Substitutions in a minibinder against adenylate kinase from Eubacteriales

Target sequence: MEVKPLRIVLLGAPGSGKGTQAKLICDYLKIPHISTGDLFRAQIRDNTPLGIKANEYIQKGDLVPDELTISVVKESLKKEENKDGFLLDGFPRNLHQAKLLQLILAEDKQYIDKAYLINVSKDTVLERIAGRRFCSNCGASYHVSFNPSKLKDKCEACGGTLIHRNDDEEHIVLDRLTVYNKSIQPVLNYYKEIGILETIEGNANAFDIFDNIRSTLKAV

Starting binder, 63 residues: SLSEAELLRLYREMFMRYRRALKEGRKEEAGAIFEAILRIFEPRGMEGVVDELIRFAADYYQQ

Modelled complex:
Amino acid sequence: MEVKPLRIVLLGAPGSGKGTQAKLICDYLKIPHISTGDLFRAQIRDNTPLGIKANEYIQKGDLVPDELTISVVKESLKKEENKDGFLLDGFPRNLHQAKLLQLILAEDKQYIDKAYLINVSKDTVLERIAGRRFCSNCGASYHVSFNPSKLKDKCEACGGTLIHRNDDEEHIVLDRLTVYNKSIQPVLNYYKEIGILETIEGNANAFDIFDNIRSTLKAV
Amino acid sequence: SLSEAELLRLYREMFMRYRRALKEGRKEEAGAIFEAILRIFEPRGMEGVVDELIRFAADYYQQ
Repeated sequence: MEVKPLRIVLLGAPGSGKGTQAKLICDYLKIPHISTGDLFRAQIRDNTPLGIKANEYIQKGDLVPDELTISVVKESLKKEENKDGFLLDGFPRNLHQAKLLQLILAEDKQYIDKAYLINVSKDTVLERIAGRRFCSNCGASYHVSFNPSKLKDKCEACGGTLIHRNDDEEHIVLDRLTVYNKSIQPVLNYYKEIGILETIEGNANAFDIFDNIRSTLKAV
Repeated sequence: SLSEAELLRLYREMFMRYRRALKEGRKEEAGAIFEAILRIFEPRGMEGVVDELIRFAADYYQQ
């Protein structure tokens, strides 16, 4: 069976559960997950020219310029494994980046098929961050209620100890929600204007959220 | 030689100092703490905490 290439942007506030949905979508569609955080980590760990430059900004406490972030994303989008679709997570973060993403893809006569917003209430976000865990050794993500480790406080992949994220304190998350909501609104308006925005009810369990997303993928 | 529990407590303390230095605009201190965390935890193969630090910094600095 021939599967249409899909290029997806996944949007959601901190604590919205979009990481879980990214995994489910990528497993279902057999497309790579491109996370800007992971791209920066790989560039820095591999000591690439872009990674060296990014690390210099971070070590000086300076903002990473949009140009650098865009270069990292553009480099990833050109890889063979990403040519037949992808899920992009953590980018775009502002309208400038959203428009540049469109231009980058247009160079190869490509476009974003769907932009999904995982829409959650503040109360749901706070509940989700309280249960969020990650493996100190390998970074695998868990949730005590929604995606528990069968090994309790140990990672199923590597046996490492599961710990709380240090930026999951309530006052930090509430501040990040406020910043996110202000910065993402122009991106949402842009994707709505060009007809690709899908708003998904996120105040449900992970599989119900995924079922809603999957139903919209059949309309593409 | 620190136990895993002691290492994770050290990491949490260093991370919170890093975040505070950023919030208060102490850029040189923040950079030094970032480098110190990498030096301590990356050679020990604790990629999860290193990943958390890098993702936090990338998110913070991409505004």

The site on the kinase includes a hydrophobic patch of F40, I44 and I58, bordered by R41 and the loop from G61 to V64. It extends across F134 to G139 and a largely polar stretch from T161 to V179, which holds the acidic D167, E169 and D175. All structures and binding outcomes here are computational predictions, and none has been measured.

Design 1 makes the substitution L8M in binder helix 1. The starting binder cannot be placed reliably on the target, so the contacts of L8 are unknown. The variant underperforms the start in silico. Its placement is also uncertain, leaving no structural explanation.

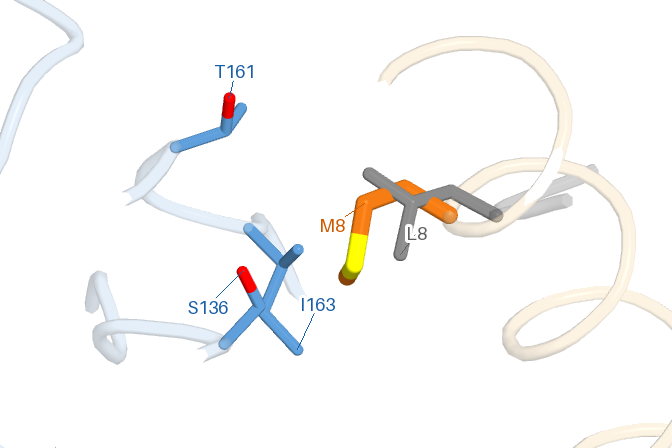
L8M near target S136, T161 and I163, with the old side chain gray, the new one orange and target residues blue. Here and below, any dashes link polar atoms that lie close in one sampled model; only those that persist from model to model count as bonds in the text.

Design 2 tries Y11N on the start, at another helix 1 position without known partners. It scores below the start. No dependable pose emerges, though asparagine's low helix propensity may contribute.

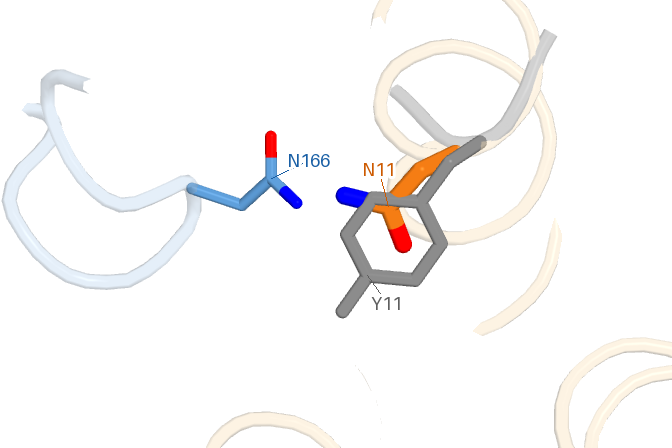
Y11N beside target N166.

Design 3 introduces V49S in binder helix 3, where the valine's contacts are likewise undefined. The modelled interaction gets weaker. Losing hydrophobic surface could matter, but the complex is too uncertain to tell.

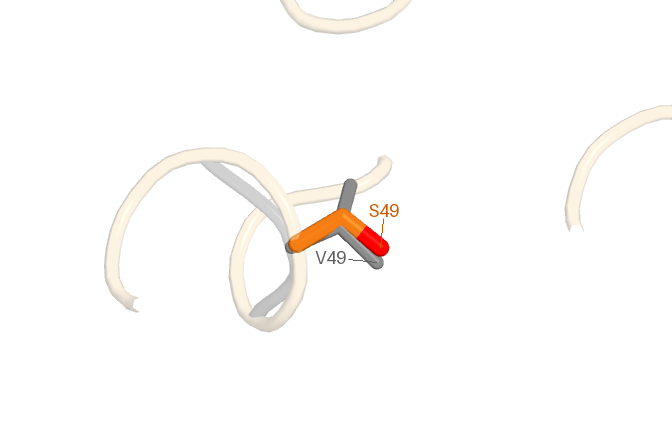
V49S, with the old binder laid onto the new pose and no target residue close enough to draw.

Design 4 shortens a helix 3 side chain of unknown contacts with I54V. It scores about level with the start and is not kept. The new valine rests against target R41, a contact that brings no evident advantage.

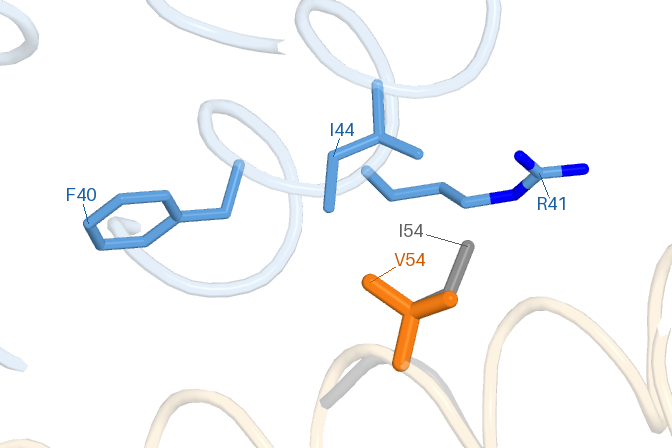
I54V with target F40, R41 and I44.

Design 5 combines L8Q/R12Q/E47Q in helices 1 and 3, none with assignable contacts beforehand. The combination underperforms the start in silico. The binder still has no settled position, and the substitutions cannot be judged separately.

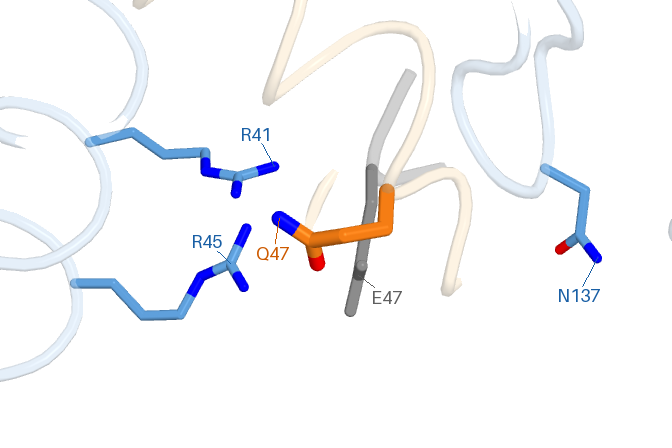
E47Q near target R41, R45 and N137.

Design 6 removes a helix 3 charge with E52Q, again without a reliable view of the old contacts. This scores below the start, which remains the best design so far. Since glutamine is similar in size, the charge may be useful, but no trustworthy pose shows how.

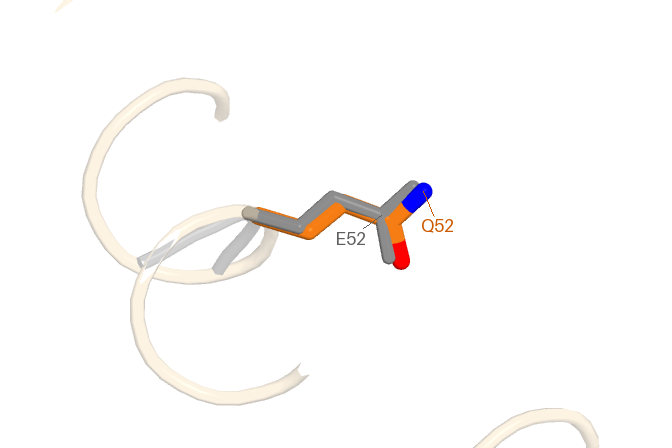
E52Q, with the old binder overlaid on the new pose and no target residue within drawing range.

Design 7 applies Y61S near the end of helix 3, replacing a tyrosine whose partners are unresolved. It outperforms the start in silico by a wide margin and becomes the best design so far. The binder now has a defined pose: its S61 packs against target I58, hydrogen bonds to the backbone of target D62, and pairs backbone to backbone with target V64. A small polar side chain probably lets the helix approach this loop closely.

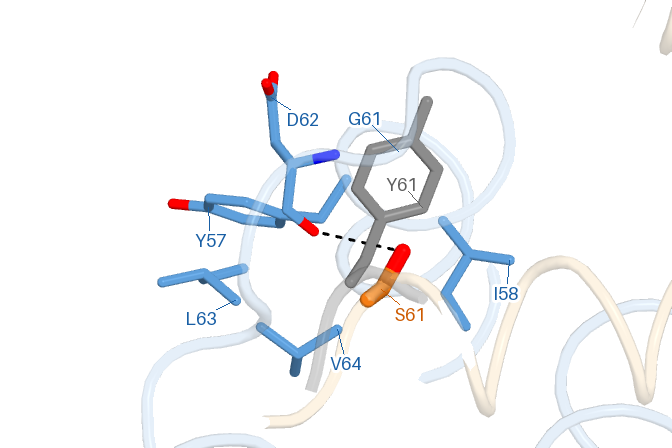
Y61S among target I58, D62, L63 and V64.

Design 8 adds D51E to the Y61S binder, whose D51 lies against target R41 and forms a salt bridge with it. The modelled interaction gets much weaker. Glutamate still touches R41 but loses the bridge, while binder R55 switches its salt bridge from target D38 to D167. The charge is unchanged, so the extra methylene seems to spoil the geometry.

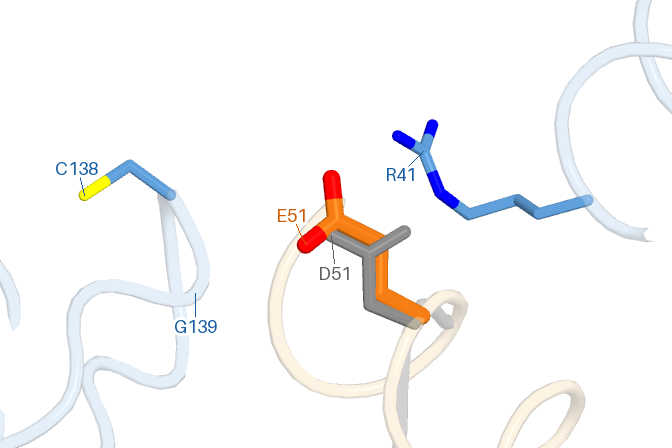
D51E with target R41, C138 and G139.

Design 9 carries F15R/E52Q/A58D. Binder F15 rests on target N166, and binder A58 only grazes target F40 and I58. Binder E52 packs against target F134 and hydrogen bonds to N166, near the like-charged D167. The variant scores far below the Y61S binder. It no longer docks convincingly. An aspartate facing the hydrophobic patch is one plausible cause, but any of these substitutions could contribute.

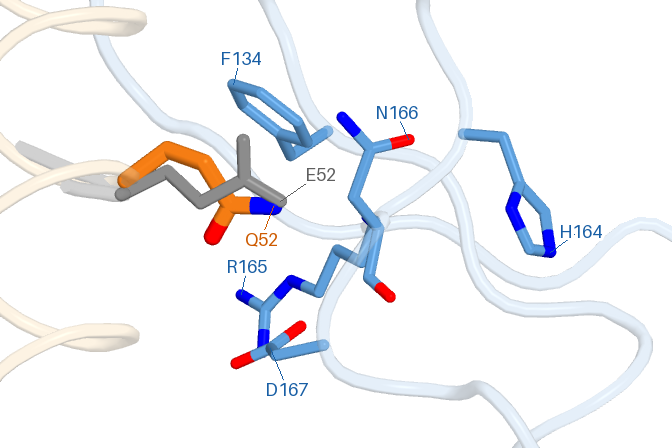
E52Q with target F134, R165, N166 and D167.

Design 10 tests E35Q in helix 2, where the glutamate packs against and hydrogen bonds to target Q59. The modelled interaction is essentially unchanged, and the substitution is not retained. Glutamine loses the packing but keeps the hydrogen bond, suggesting that charge is unimportant here.

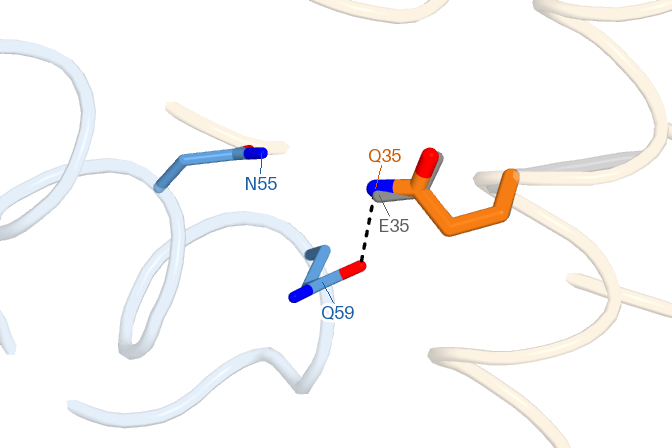
E35Q beside target N55 and Q59.

Design 11 places M46V in the loop before helix 3, where methionine just brushes target S136 and N137. It underperforms the Y61S binder in silico. Valine makes the same glancing contacts, and others appear elsewhere, including salt bridges from binder R12 to target E169 and binder D51 to target R45. The contacts do not explain the decline.

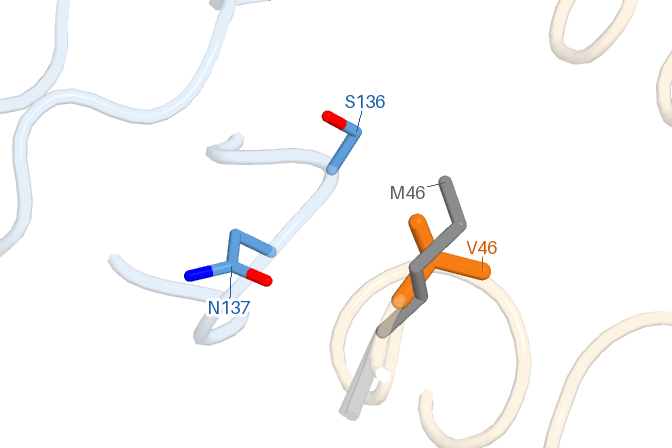
M46V beside target S136 and N137.

Design 12 alters the end of helix 3 with A58V/S61Y/Q62N. Beforehand, binder A58 skims the hydrophobic patch, S61 bonds to the target's D62 and V64 backbone, and binder Q62 leans on target R93. The result scores far below the best design so far. Valine reaches target F40 and asparagine hydrogen bonds to target T69 and Q97. Tyrosine spreads over the target loop but lacks the D62 hydrogen bond, and binder Y18 loses its bonds to the target's I58 and Q59 backbone. Given design 7, the restored tyrosine is the likeliest cause, although it is not isolated here.

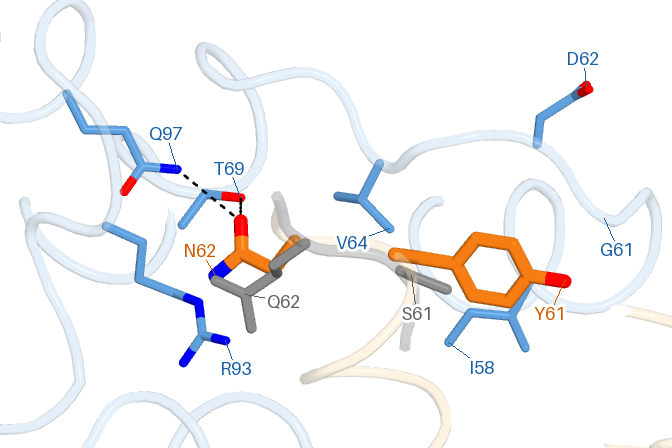
S61Y/Q62N with target I58, D62, V64, T69, R93 and Q97.

Design 13 makes S61V alone, replacing the serine that contacts target I58, D62 and V64. The modelled interaction weakens sharply. Valine packs against these residues and preserves the backbone bond to V64, but has no hydroxyl to offer D62. Binder Y18 again loses its hold on target I58 and Q59. Together with the tyrosine results, this suggests that position 61 needs small size, a well-placed hydroxyl, or both.

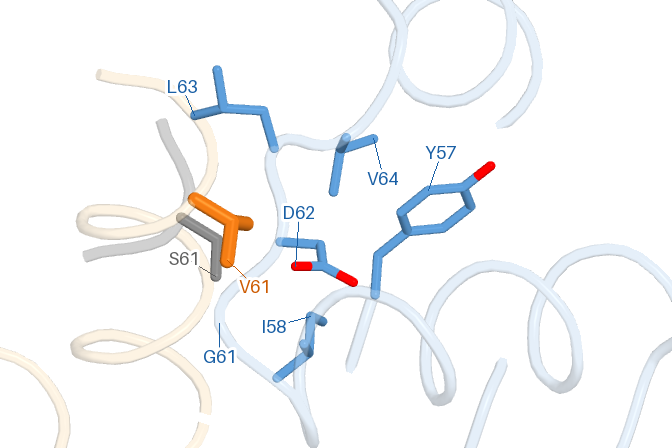
S61V among target I58, D62, L63 and V64.

Design 14 combines Y18Q/E52L/F56A. Binder Y18 hydrogen bonds to the backbone of target I58 and Q59, binder E52 engages target F134 and N166, and binder F56 lies against target D167. In silico, it greatly underperforms the Y61S binder. The pose becomes unreliable, perhaps because separate parts of the interface are disturbed at once, and no single substitution can be blamed.

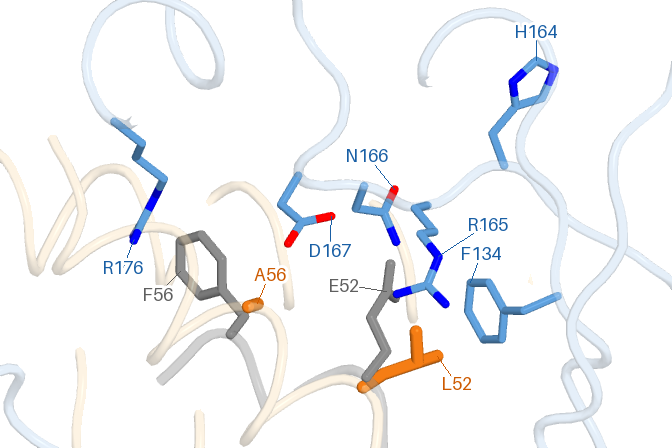
E52L/F56A laid onto the earlier design's pose, near target F134, N166, D167 and R176.

Design 15 introduces F34I in helix 2, where the ring packs against target Q59. It scores below the Y61S binder. Isoleucine keeps that contact, but binder Y18 loses some of its contacts and binder L22 leaves target K60. Although binder R12 and M16 gain packing around target N166, the smaller, branched side chain may shift the helices unfavorably.

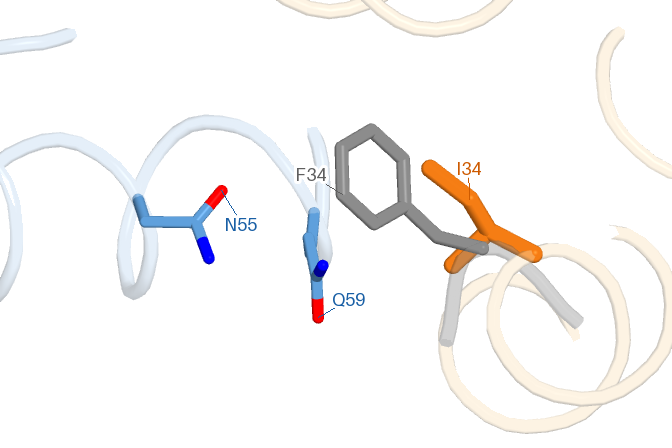
F34I beside target N55 and Q59.

Design 16 makes R19Y in helix 1. The arginine forms a salt bridge with target E169 and rests on target I172. The modelled interaction gets stronger, making R19Y/Y61S the best design so far. Tyrosine keeps the I172 contact and hydrogen bonds to target D175, while binder R12 takes over the E169 bridge. Binder R12 and M16 also pack against target N166, although binder E52 loses a hydrogen bond there. The gain may come from reaching D175 while E169 stays paired.

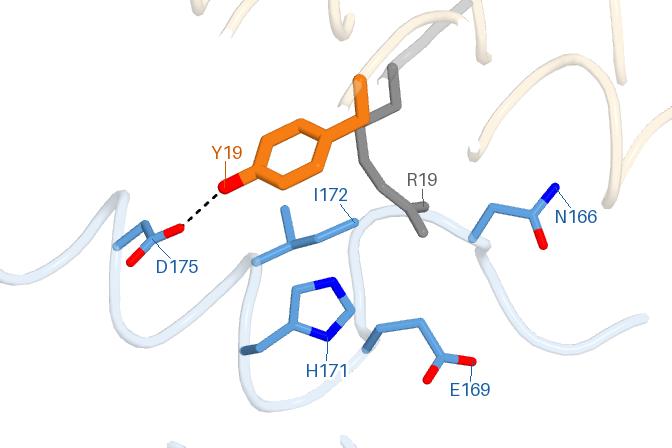
R19Y with target E169, I172 and D175.

Design 17 reverses a charge at the start of helix 3 with E47K. The glutamate forms a salt bridge with target R45 and a backbone hydrogen bond with target N137. The variant scores on a par with R19Y/Y61S and is not adopted. Lysine keeps the backbone bond, but contacts with target R45 are lost. New contacts from binder D59 and Q62 to target R93, and from Q62 to target T36, may compensate.

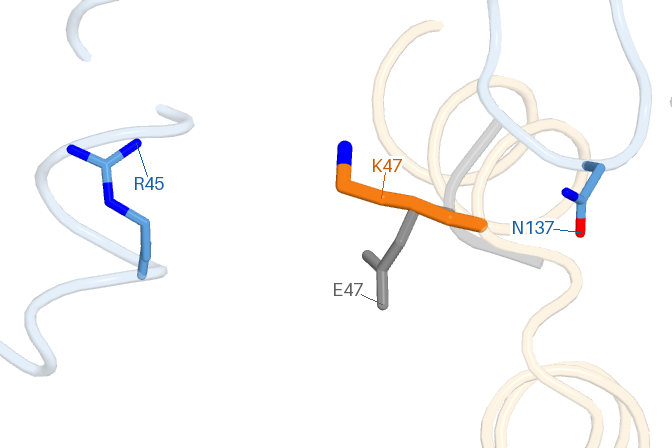
E47K beside target R45 and N137.

Design 18 adds M46Y/E47K/A58I to R19Y/Y61S. Binder M46 lightly touches target S136 and N137, binder E47 pairs with target R45 and N137, and binder A58 now sits against target F40 and I58. This outperforms the best design so far in silico and is kept. Tyrosine packs against target S136, lysine retains the backbone bond, and isoleucine contacts target F40, R41, I44 and I58. Binder E52 gains a salt bridge with target R165, while binder Y18 loses its hydrogen bonds to the target backbone. Since E47K alone makes little difference, fuller packing at 46 or 58 is a reasonable explanation, though neither substitution is isolated.

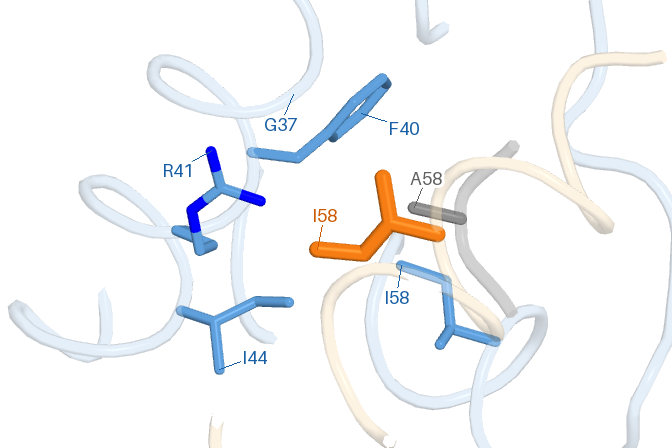
A58I with target F40, R41, I44 and I58.

The best design overall is design 18, carrying R19Y/M46Y/E47K/A58I/Y61S. It scores far above the start and has a confidently predicted interface.

Final sequence: SLSEAELLRLYREMFMRYYRALKEGRKEEAGAIFEAILRIFEPRGYKGVVDELIRFAIDYSQQ

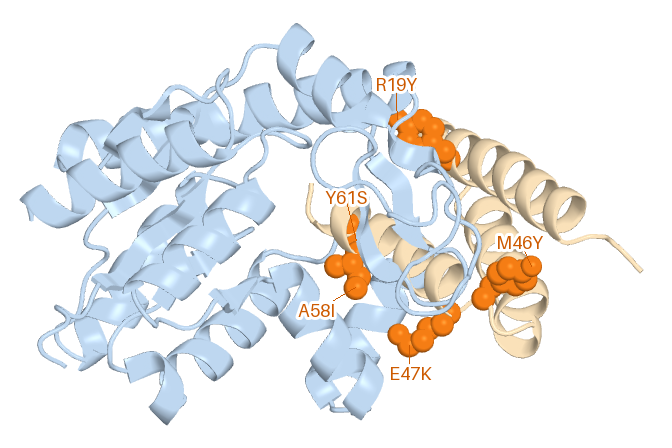
The whole final complex, with the target pale blue, the binder pale orange and side chains that differ from the start as orange spheres.

Against this target, the predictions most clearly favor serine at binder position 61, bonded to the backbone of the target's D62 to V64 loop. They also favor tyrosine at 19, reaching target I172 and D175, with binder R12 paired to target E169. Isoleucine at 58 over the hydrophobic patch and tyrosine at 46 beside target S136 are supported only as part of a combination. In the final model, binder residues 47 to 49 make backbone bonds with target S136 and N137, and binder F15, M16 and F56 cover the region around target N166 and D167.

On the binder, the predictions prefer keeping F34, D51 and E52, and tolerate glutamine at 35 and lysine at 47. They disfavor tyrosine or valine at 61, valine at 46, isoleucine at 34 and the longer acid at 51, so neither extra contacts nor a conserved charge guarantees a stronger modelled interaction.